The surface that the binder covers on this target, an ASCH domain-containing protein from Alphaproteobacteria, centers on an exposed β-strand flanked by a stretch of helix and several loops. The binder is an 87-residue minibinder.

Target sequence: MSASLIYDLAPIGSIVAWSDSTSRPPERHKKKLSAWKTRNSQGRLLRKHGERTTGSYVAKPDFTIHEGDIGSNGTIVIRVHRTFGIDSDLIFKVLERPPLGSVRIFDRAGEYAELVHLAENREAAEAWLKQHGYPNAVLEDVTADEIAAAVVNGRAA

Starting binder sequence: MKFKFSKKFAEELAEVLKGLGFEVEISYSDKPRYSPDKPPGILTLYQNDDGNILIYLHGKDPYSVAVKSIDEQEIIDALEEFLEKLQ

The two are predicted to dock like this:
């Protein structure tokens, strides 16, 4: 799939993979392998932004994926996010969609919201929020209607 | 021990990165997305397709250090070394 199709069709909370279609370098080539992994990895889709104008610059639509976390001695937790414009030359694949009955937890309402967790149900979402500091969190259910709409769009396109 | 991120901390990190040859800018983020008492970790790396990396430092006064690099691991290695020296 193109980046544009991910932006248009992939639900927030999907697991999305990206690739530049090049071969994985050998493990002994640590620097090459690290650079290759930035163009060949996967993560959870957190956010989509539409076209925006800032002064004379027009920012293209983009989307952001949480690739993972990096920890050191338990006190250093580095969260890793990647942002792709819809004109990215990478190839994308939706590995998983958010399951029916799961609950999206956003850090705030509105167009700047980011998904911070995908809970298996509302009970799990409420429990998760008690353990994490998101005072403006917004919950959003993954519904049967949303799933049904995605199937029709995939067939009718 | 816990790290306390401040403007001075962001400036020190920026000087280390500049010393390594990176182009670096500092900016202030005016709204934390989280409760200041329960940040979701120490920092977040945002990497764009064009090789821009934003180091978003979590805290009461969230500061960002923008750096240009195509190798995220090089930045991560520098960050880990810098943070360990502050313990």
């Amino acid at each position: 799939m193109s980046a544009s199709l991910i932006y248009d069709l992939a639900p927030i909370g999907s697991i999305v993979a990206w690739s530049d279609s090049t071969s994985r370098p050998p493990e002994r080539h640590k620097k090459k392998l690290s650079a290759w992994k930035t163009r060949n990895s996967q993560g959870r889709l957190l956010r989509k932004h539409g076209e925006r104008t800032t002064g004379s610059y027009v920012a293209k639509p983009d989307f952001t994926i949480h690739e993972g976390d990096i920890g050191s001695n338990g006190t250093i937790v580095i969260r890793v996010h990647r942002t792709f414009g819809i004109d990215s030359d990478l190839i994308f694949k939706v590995l998983e969609r958010p399951p029916l009955g799961s609950v999206r937890i956003f850090d705030r309402a509105g167009e700047y919201a980011e998904l911070v967790h995908l809970a298996e149900n509302r009970e799990a979402a409420e429990a998760w929020l008690k353990q994490h500091g998101y005072p403006n969190a917004v919950l959003e259910d993954v519904t049967a209607d949303e799933i049904a709409a995605a199937v029709v769009n995939g067939r009718a396109a | 021990m816990k790290f306390k991120f401040s403007k001075k901390f962001a400036e020190e990190l920026a000087e280390v990165l500049k010393g390594l040859g990176f182009e670096v800018e500092i900016s202030y983020s005016d709204k934390p997305r989280y409760s200041p008492d329960k940040p979701p970790g120490i920092l977040t790396l945002y990497q764009n397709d064009d090789g821009n990396i934003l180091i978003y430092l979590h805290g009461k006064d969230p500061y960002s250090v923008a750096v240009k690099s195509i190798d995220e691991q090089e930045i991560i290695d520098a960050l880990e070394e810098f943070l360990e020296k502050l313990q």

All structures and binding effects described here are computed, and only experiments could confirm them.

In the starting model, the binder's second strand pairs with the target strand, making backbone hydrogen bonds from Leu43, Leu45 and Gln47 to target Arg79, His81 and Thr83. The preceding binder loop reaches toward target Asp107, Arg108 and Tyr134, while the binder's second helix meets target Ser34, Thr38 and Ile70. Each round mutates the parent, meaning the best design so far, and is compared with it.

Round 1 tries T44W, which, judged against the parent, confers improved predicted binding. Thr44, on the binder's pairing strand, lies against target Arg79 and His81, and tryptophan keeps both partners. Its broad indole ring can cover more of an arginine and a histidine than threonine can, which may account for the gain. The binder loop also rearranges, losing contacts with target Asp107 and Gly133 and gaining others with His132 and Val77. T44W is carried forward.

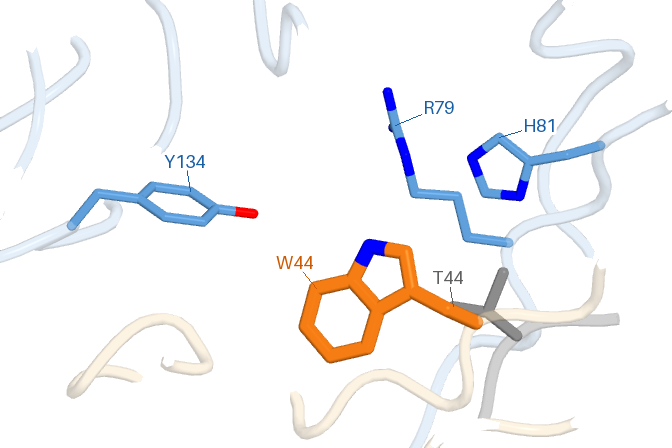
T44W is shown with target Arg79, His81 and Tyr134, with the old side chain in gray, the new one in orange and target residues in blue. Each close-up shows one of several predicted models, with close polar atoms joined by dashes; some don't hold up in repeat predictions, and the text doesn't count them.

Round 2 makes D37G+G41T, and the modeled complex suggests that the pair greatly loosens binding. Both positions are in the binder loop. Asp37 only grazes target His132 and Gly133, and glycine makes no lasting contact. Thr41 keeps the backbone hydrogen bonds that Gly41 makes to target Thr75 and Val77, while binder Lys38 loses target His132. Adding one glycine and removing another could change the shapes the loop prefers, but neither mutation can be blamed separately.

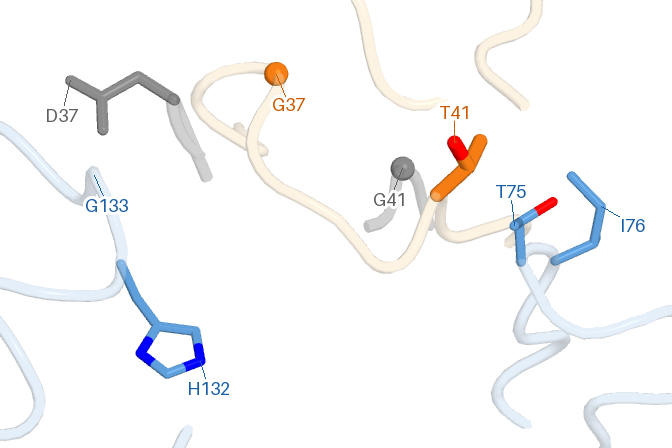
D37G+G41T is shown with target Thr75, Ile76, His132 and Gly133.

In round 3, Q47T likely loses to the parent on binding. Gln47, toward the end of the pairing strand, makes backbone hydrogen bonds to target His81 and Thr83 and rests against target Arg82. Threonine preserves those bonds and adds one to the His81 backbone, but the shorter side chain gives up Arg82. The binder loop also loses contacts with target Thr75, Val77 and Tyr134, so the cost may not be purely local.

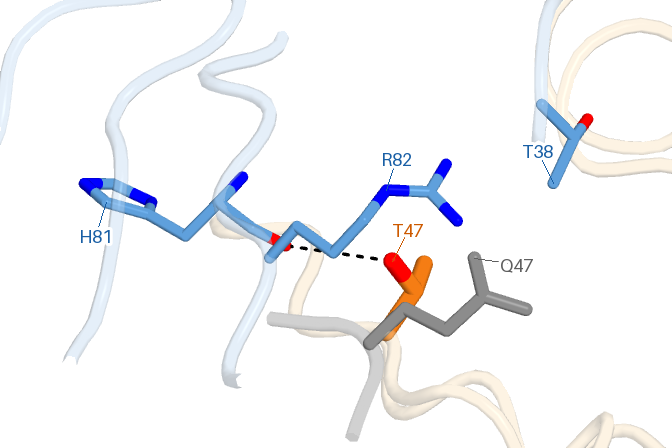
Q47T is shown with target Thr38, His81 and Arg82.

Round 4 tests K8E, whose predicted effect on binding is strongly negative. Position 8 is in the binder's first helix, where neither lysine nor glutamate holds a contact with the target. Elsewhere, binder Tyr46 loses its packing against target Glu114 and Gly41 its bond to target Thr75, while binder Asp71 and Glu72 gain contacts. These shifts do not readily explain so large a drop, though the charge reversal might act indirectly through the binder's fold or overall charge.

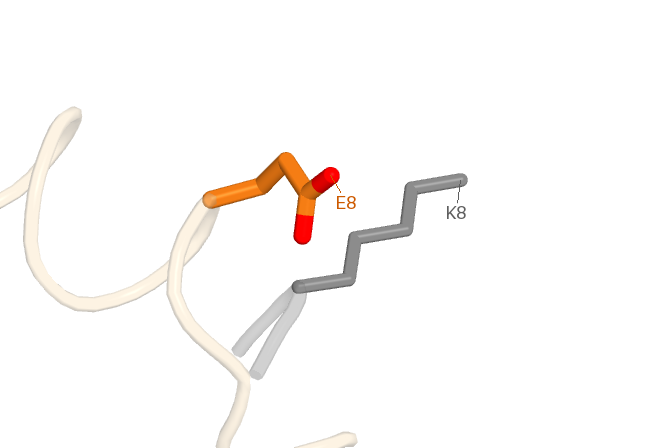
K8E is shown on the binder, with no target residue near enough to be drawn.

Round 5 brings W44I, and here the prediction is that the variant binds much worse than the parent. Trp44 lies across target Arg79 and His81, but the isoleucine variant cannot be placed reliably on the target, so its contacts are unknown. Isoleucine is hydrophobic and well suited to strands, yet like threonine it is compact and β-branched. The inference is that this position rewards a broad, flat ring more than hydrophobicity alone.

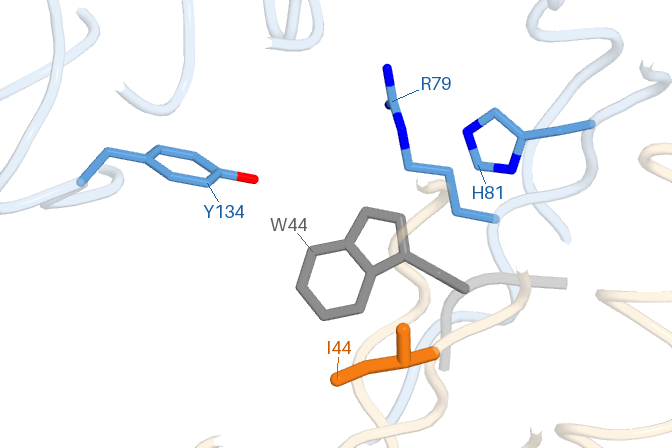
W44I, laid onto the parent's pose, is shown with target Arg79, His81 and Tyr134.

In round 6, Y46F seems to strongly disfavor complex formation relative to the parent. Tyr46, also on the pairing strand, nestles against target Thr64, His81 and Glu114 and hydrogen-bonds to Glu114. Phenylalanine keeps the ring and removes only the hydroxyl, yet modeling finds no dependable arrangement for the complex. The bond to Glu114 is plausibly an important anchor, although that cannot be checked against the variant's contacts.

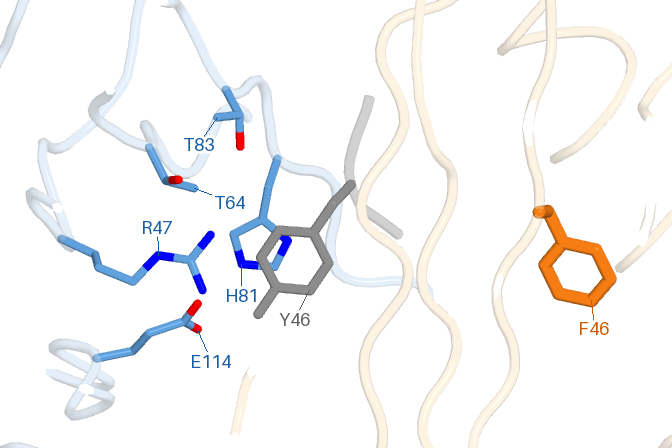
Y46F, laid onto the parent's pose, is shown with target Arg47, Thr64, His81, Thr83 and Glu114.

Round 7 tries D37N, which is computed to confer better binding than the parent has. Where Asp37 only brushes target His132 and Gly133, asparagine settles against target Arg108. The two side chains are almost the same size, but the amide is neutral and can donate hydrogen bonds. Removing the negative charge may let the binder loop sit more comfortably in a region that also holds target Asp107 and Glu114. D37N joins T44W in the parent.

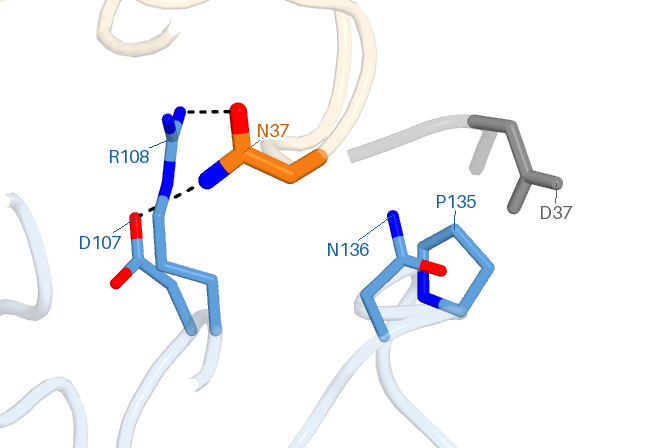
D37N, with the earlier binder laid onto the new pose, is shown with target Asp107, Arg108, Pro135 and Asn136.

Round 8 returns to Q47T on this new parent, and the model suggests that it loosens binding. Threonine again keeps the backbone bonds to target His81 and Thr83 and loses the contact with Arg82. Binder Asp49 also loses its hydrogen bond to the backbone of target Gly85. Binder Glu72 gains a salt bridge with target Arg82, as it also does in round 3, but this apparently does not compensate.

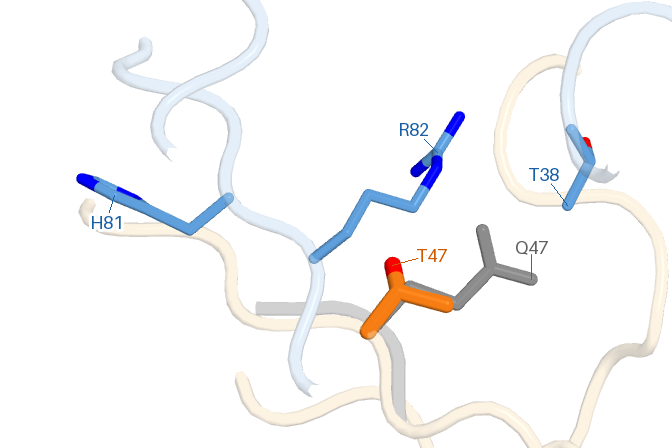
Q47T is shown on the updated parent with target Thr38, His81 and Arg82.

In round 9, S69A+E72K likely wins on binding against the parent. Position 69, on the binder's fourth strand, stays out of regular contact as either serine or alanine. Glu72, in the second helix, touches target Val80 but sits near the similarly charged target Glu67. Lysine keeps the Val80 contact and forms a salt bridge with Glu67. Turning repulsion into attraction is the most natural explanation, although the two mutations are never tested apart. Both are carried forward.

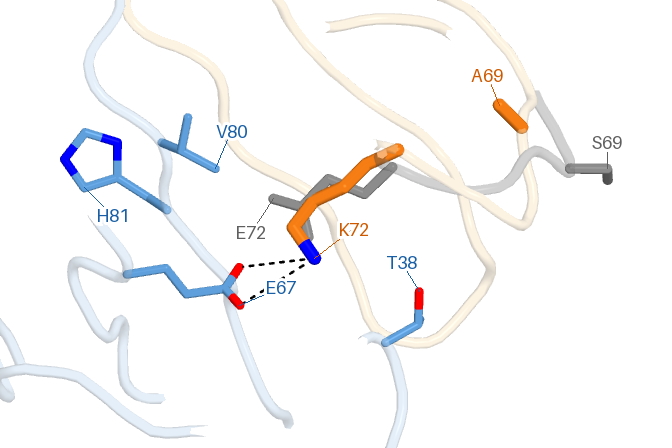
S69A+E72K is shown with target Thr38, Glu67, Val80 and His81.

Round 10 makes Y34D, and the expected effect on binding is sharply negative. Tyr34, in the binder loop, has only a glancing contact with target Arg47, and aspartate has no persistent partner. Binder Lys38 loses target Tyr134, and binder Ile42 loses target Ile76. So little direct contact hardly explains the drop. The ring may help shape the loop, or the added negative charge may be unwelcome there.

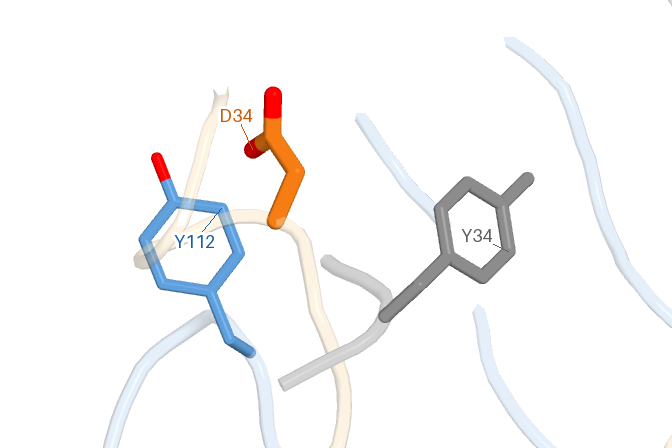
Y34D, with the earlier binder laid onto the new pose, is shown with target Tyr112.

Round 11 tests L45W, and the prediction for this variant is much weaker binding. Leu45 sits in the middle of the pairing strand, touching target Val80 and making backbone bonds to target Arg79 and His81. Tryptophan keeps all of these and adds target Ile78. However, binder Ile42, Asp49 and Asp71 lose their contacts with target Ile76, Gly85 and Ser34, respectively, even as a few others appear. Neighboring side chains point to opposite faces of a strand, so bulk that suits position 44 may crowd the face that position 45 shares with the binder's helix.

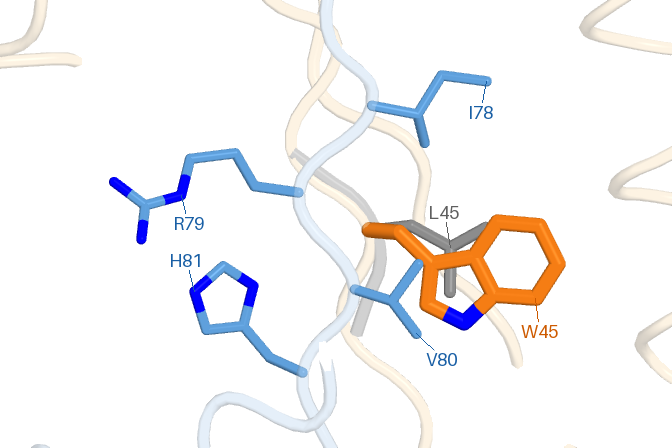
L45W is shown with target Ile78, Arg79, Val80 and His81.

In round 12, Q47E appears in the model to disfavor complex formation relative to the parent. Glutamate matches glutamine in size and keeps both the backbone bonds and the contact with target Arg82, but no salt bridge appears. The visible losses are in the binder loop, where Arg33 leaves target Tyr112, Asn37 leaves target Arg108 and Lys38 loses its salt bridge to target Asp107. A nearby arginine evidently does not guarantee that an acid will help.

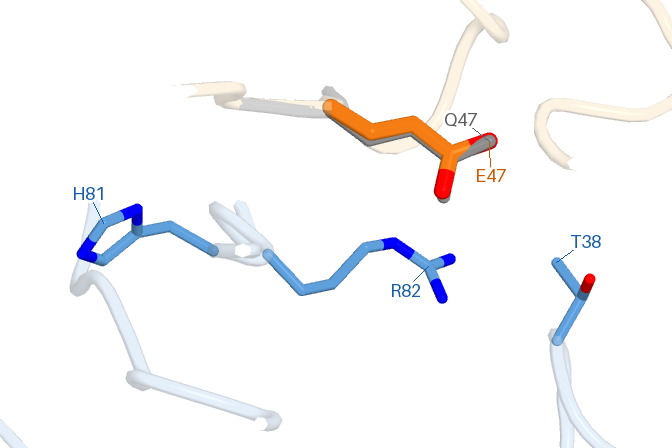
Q47E is shown with target Thr38, His81 and Arg82.

Round 13 tries N37Q, which, judged against the parent, confers diminished predicted binding. In the parent, Asn37 touches target Arg108 and hydrogen-bonds to target Asn136. Glutamine, one methylene longer, moves instead to target Gly133 and Pro135, with a backbone bond to Gly133. Neighboring binder Lys38 loses its salt bridges to target Asp107 and Glu114 and its contact with Tyr134. A neutral amide therefore seems insufficient unless it also has the right reach.

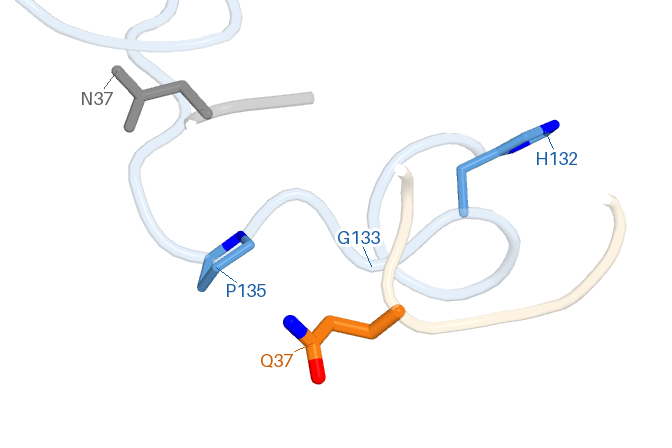
N37Q, with the earlier binder laid onto the new pose, is shown with target His132, Gly133 and Pro135.

Round 14 makes Q47I, and the modeled complex points to looser binding. Isoleucine retains the backbone bonds and the contact with target Arg82, while the binder loop loses its hold on target Asp107, Arg108 and Tyr112. Since glutamate and isoleucine both reach Arg82 and still fall short, that contact alone cannot explain the preference for glutamine. Its combination of length and neutral polarity may matter, but the contacts do not settle the question.

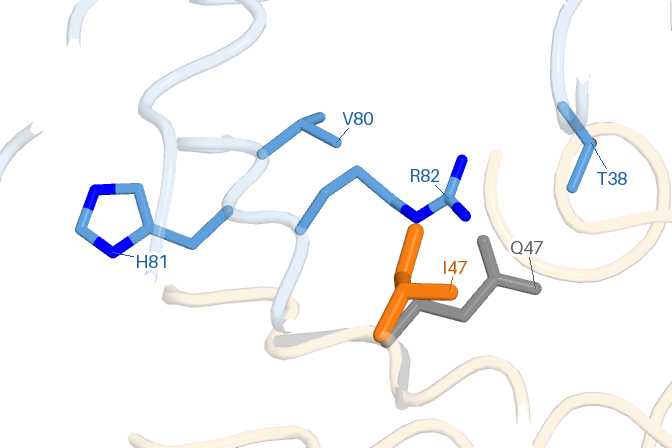
Q47I is shown with target Thr38, Val80, His81 and Arg82.

In round 15, N37D+W44T likely loses heavily to the parent on binding. Both mutations restore starting residues. Asp37 gives up the contacts with target Arg108 and Asn136, and binder Lys38 loses both salt bridges. Thr44 still meets target Arg79 and His81, though with a much smaller side chain. The loss cannot be divided between the two, but it agrees with the separate predicted gains in rounds 1 and 7.

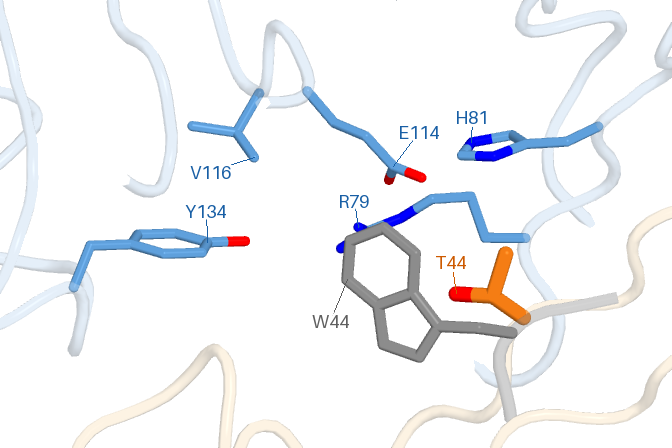
W44T is shown with target Arg79, His81, Glu114, Val116 and Tyr134.

Round 16 tests L83F, and its computed effect on binding is negative. Leu83, in the binder's second helix, fits against target Val77 and Ile78. Phenylalanine keeps no stable contact with the target, and binder Asn37 also loses target Arg108. The larger, stiffer ring probably cannot take leucine's place against these aliphatic side chains.

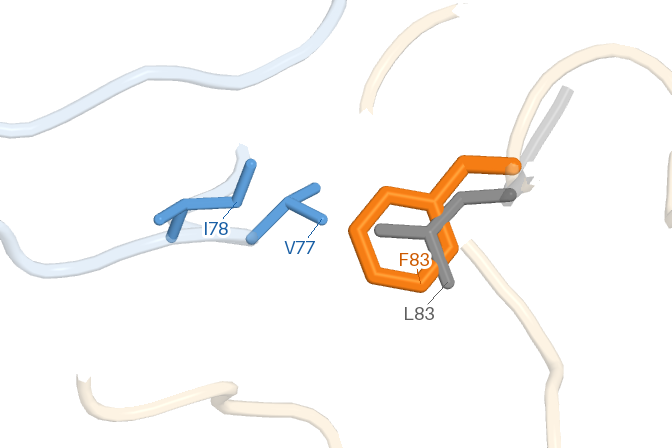
L83F is shown with target Val77 and Ile78.

The best design overall is the one from round 9, carrying D37N+T44W+S69A+E72K. Its predicted binding is far better than that of the starting design, and its interface is modeled with confidence.

Final binder sequence: MKFKFSKKFAEELAEVLKGLGFEVEISYSDKPRYSPNKPPGILWLYQNDDGNILIYLHGKDPYSVAVKAIDKQEIIDALEEFLEKLQ

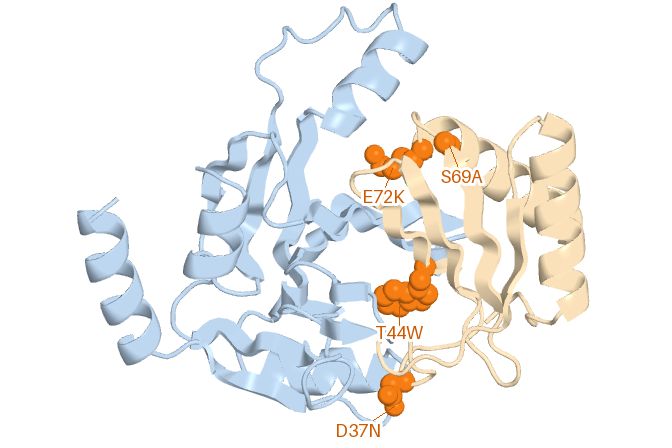
The whole final complex is shown with the target in pale blue, the binder in pale orange and the side chains that differ from the start as orange spheres.

For this target, the predictions favor a binder strand, positions 43 to 47, whose backbone pairs with the target from Val77 to Thr83. Along it, they favor a broad aromatic ring at 44 over target Arg79 and His81, leucine at 45 beside target Val80, tyrosine at 46 with its hydroxyl available to target Glu114, and glutamine at 47 against target Arg82. In the binder loop, they favor the short neutral amide of Asn37 near target Arg108 and Asn136, in a design where Lys38 pairs with target Asp107 and Glu114. In the second helix, they favor leucine at 83 against target Val77 and Ile78, and probably a positive charge at 72 facing target Glu67.

The predictions disfavor compact β-branched residues at binder position 44, larger aromatics at 45 or 83, loss of the hydroxyl at 46, and threonine, glutamate or isoleucine at 47. They also disfavor glutamine at 37, the D37G+G41T pair, and acidic residues at 8, 34 or 37, even where the position makes little or no direct contact with the target.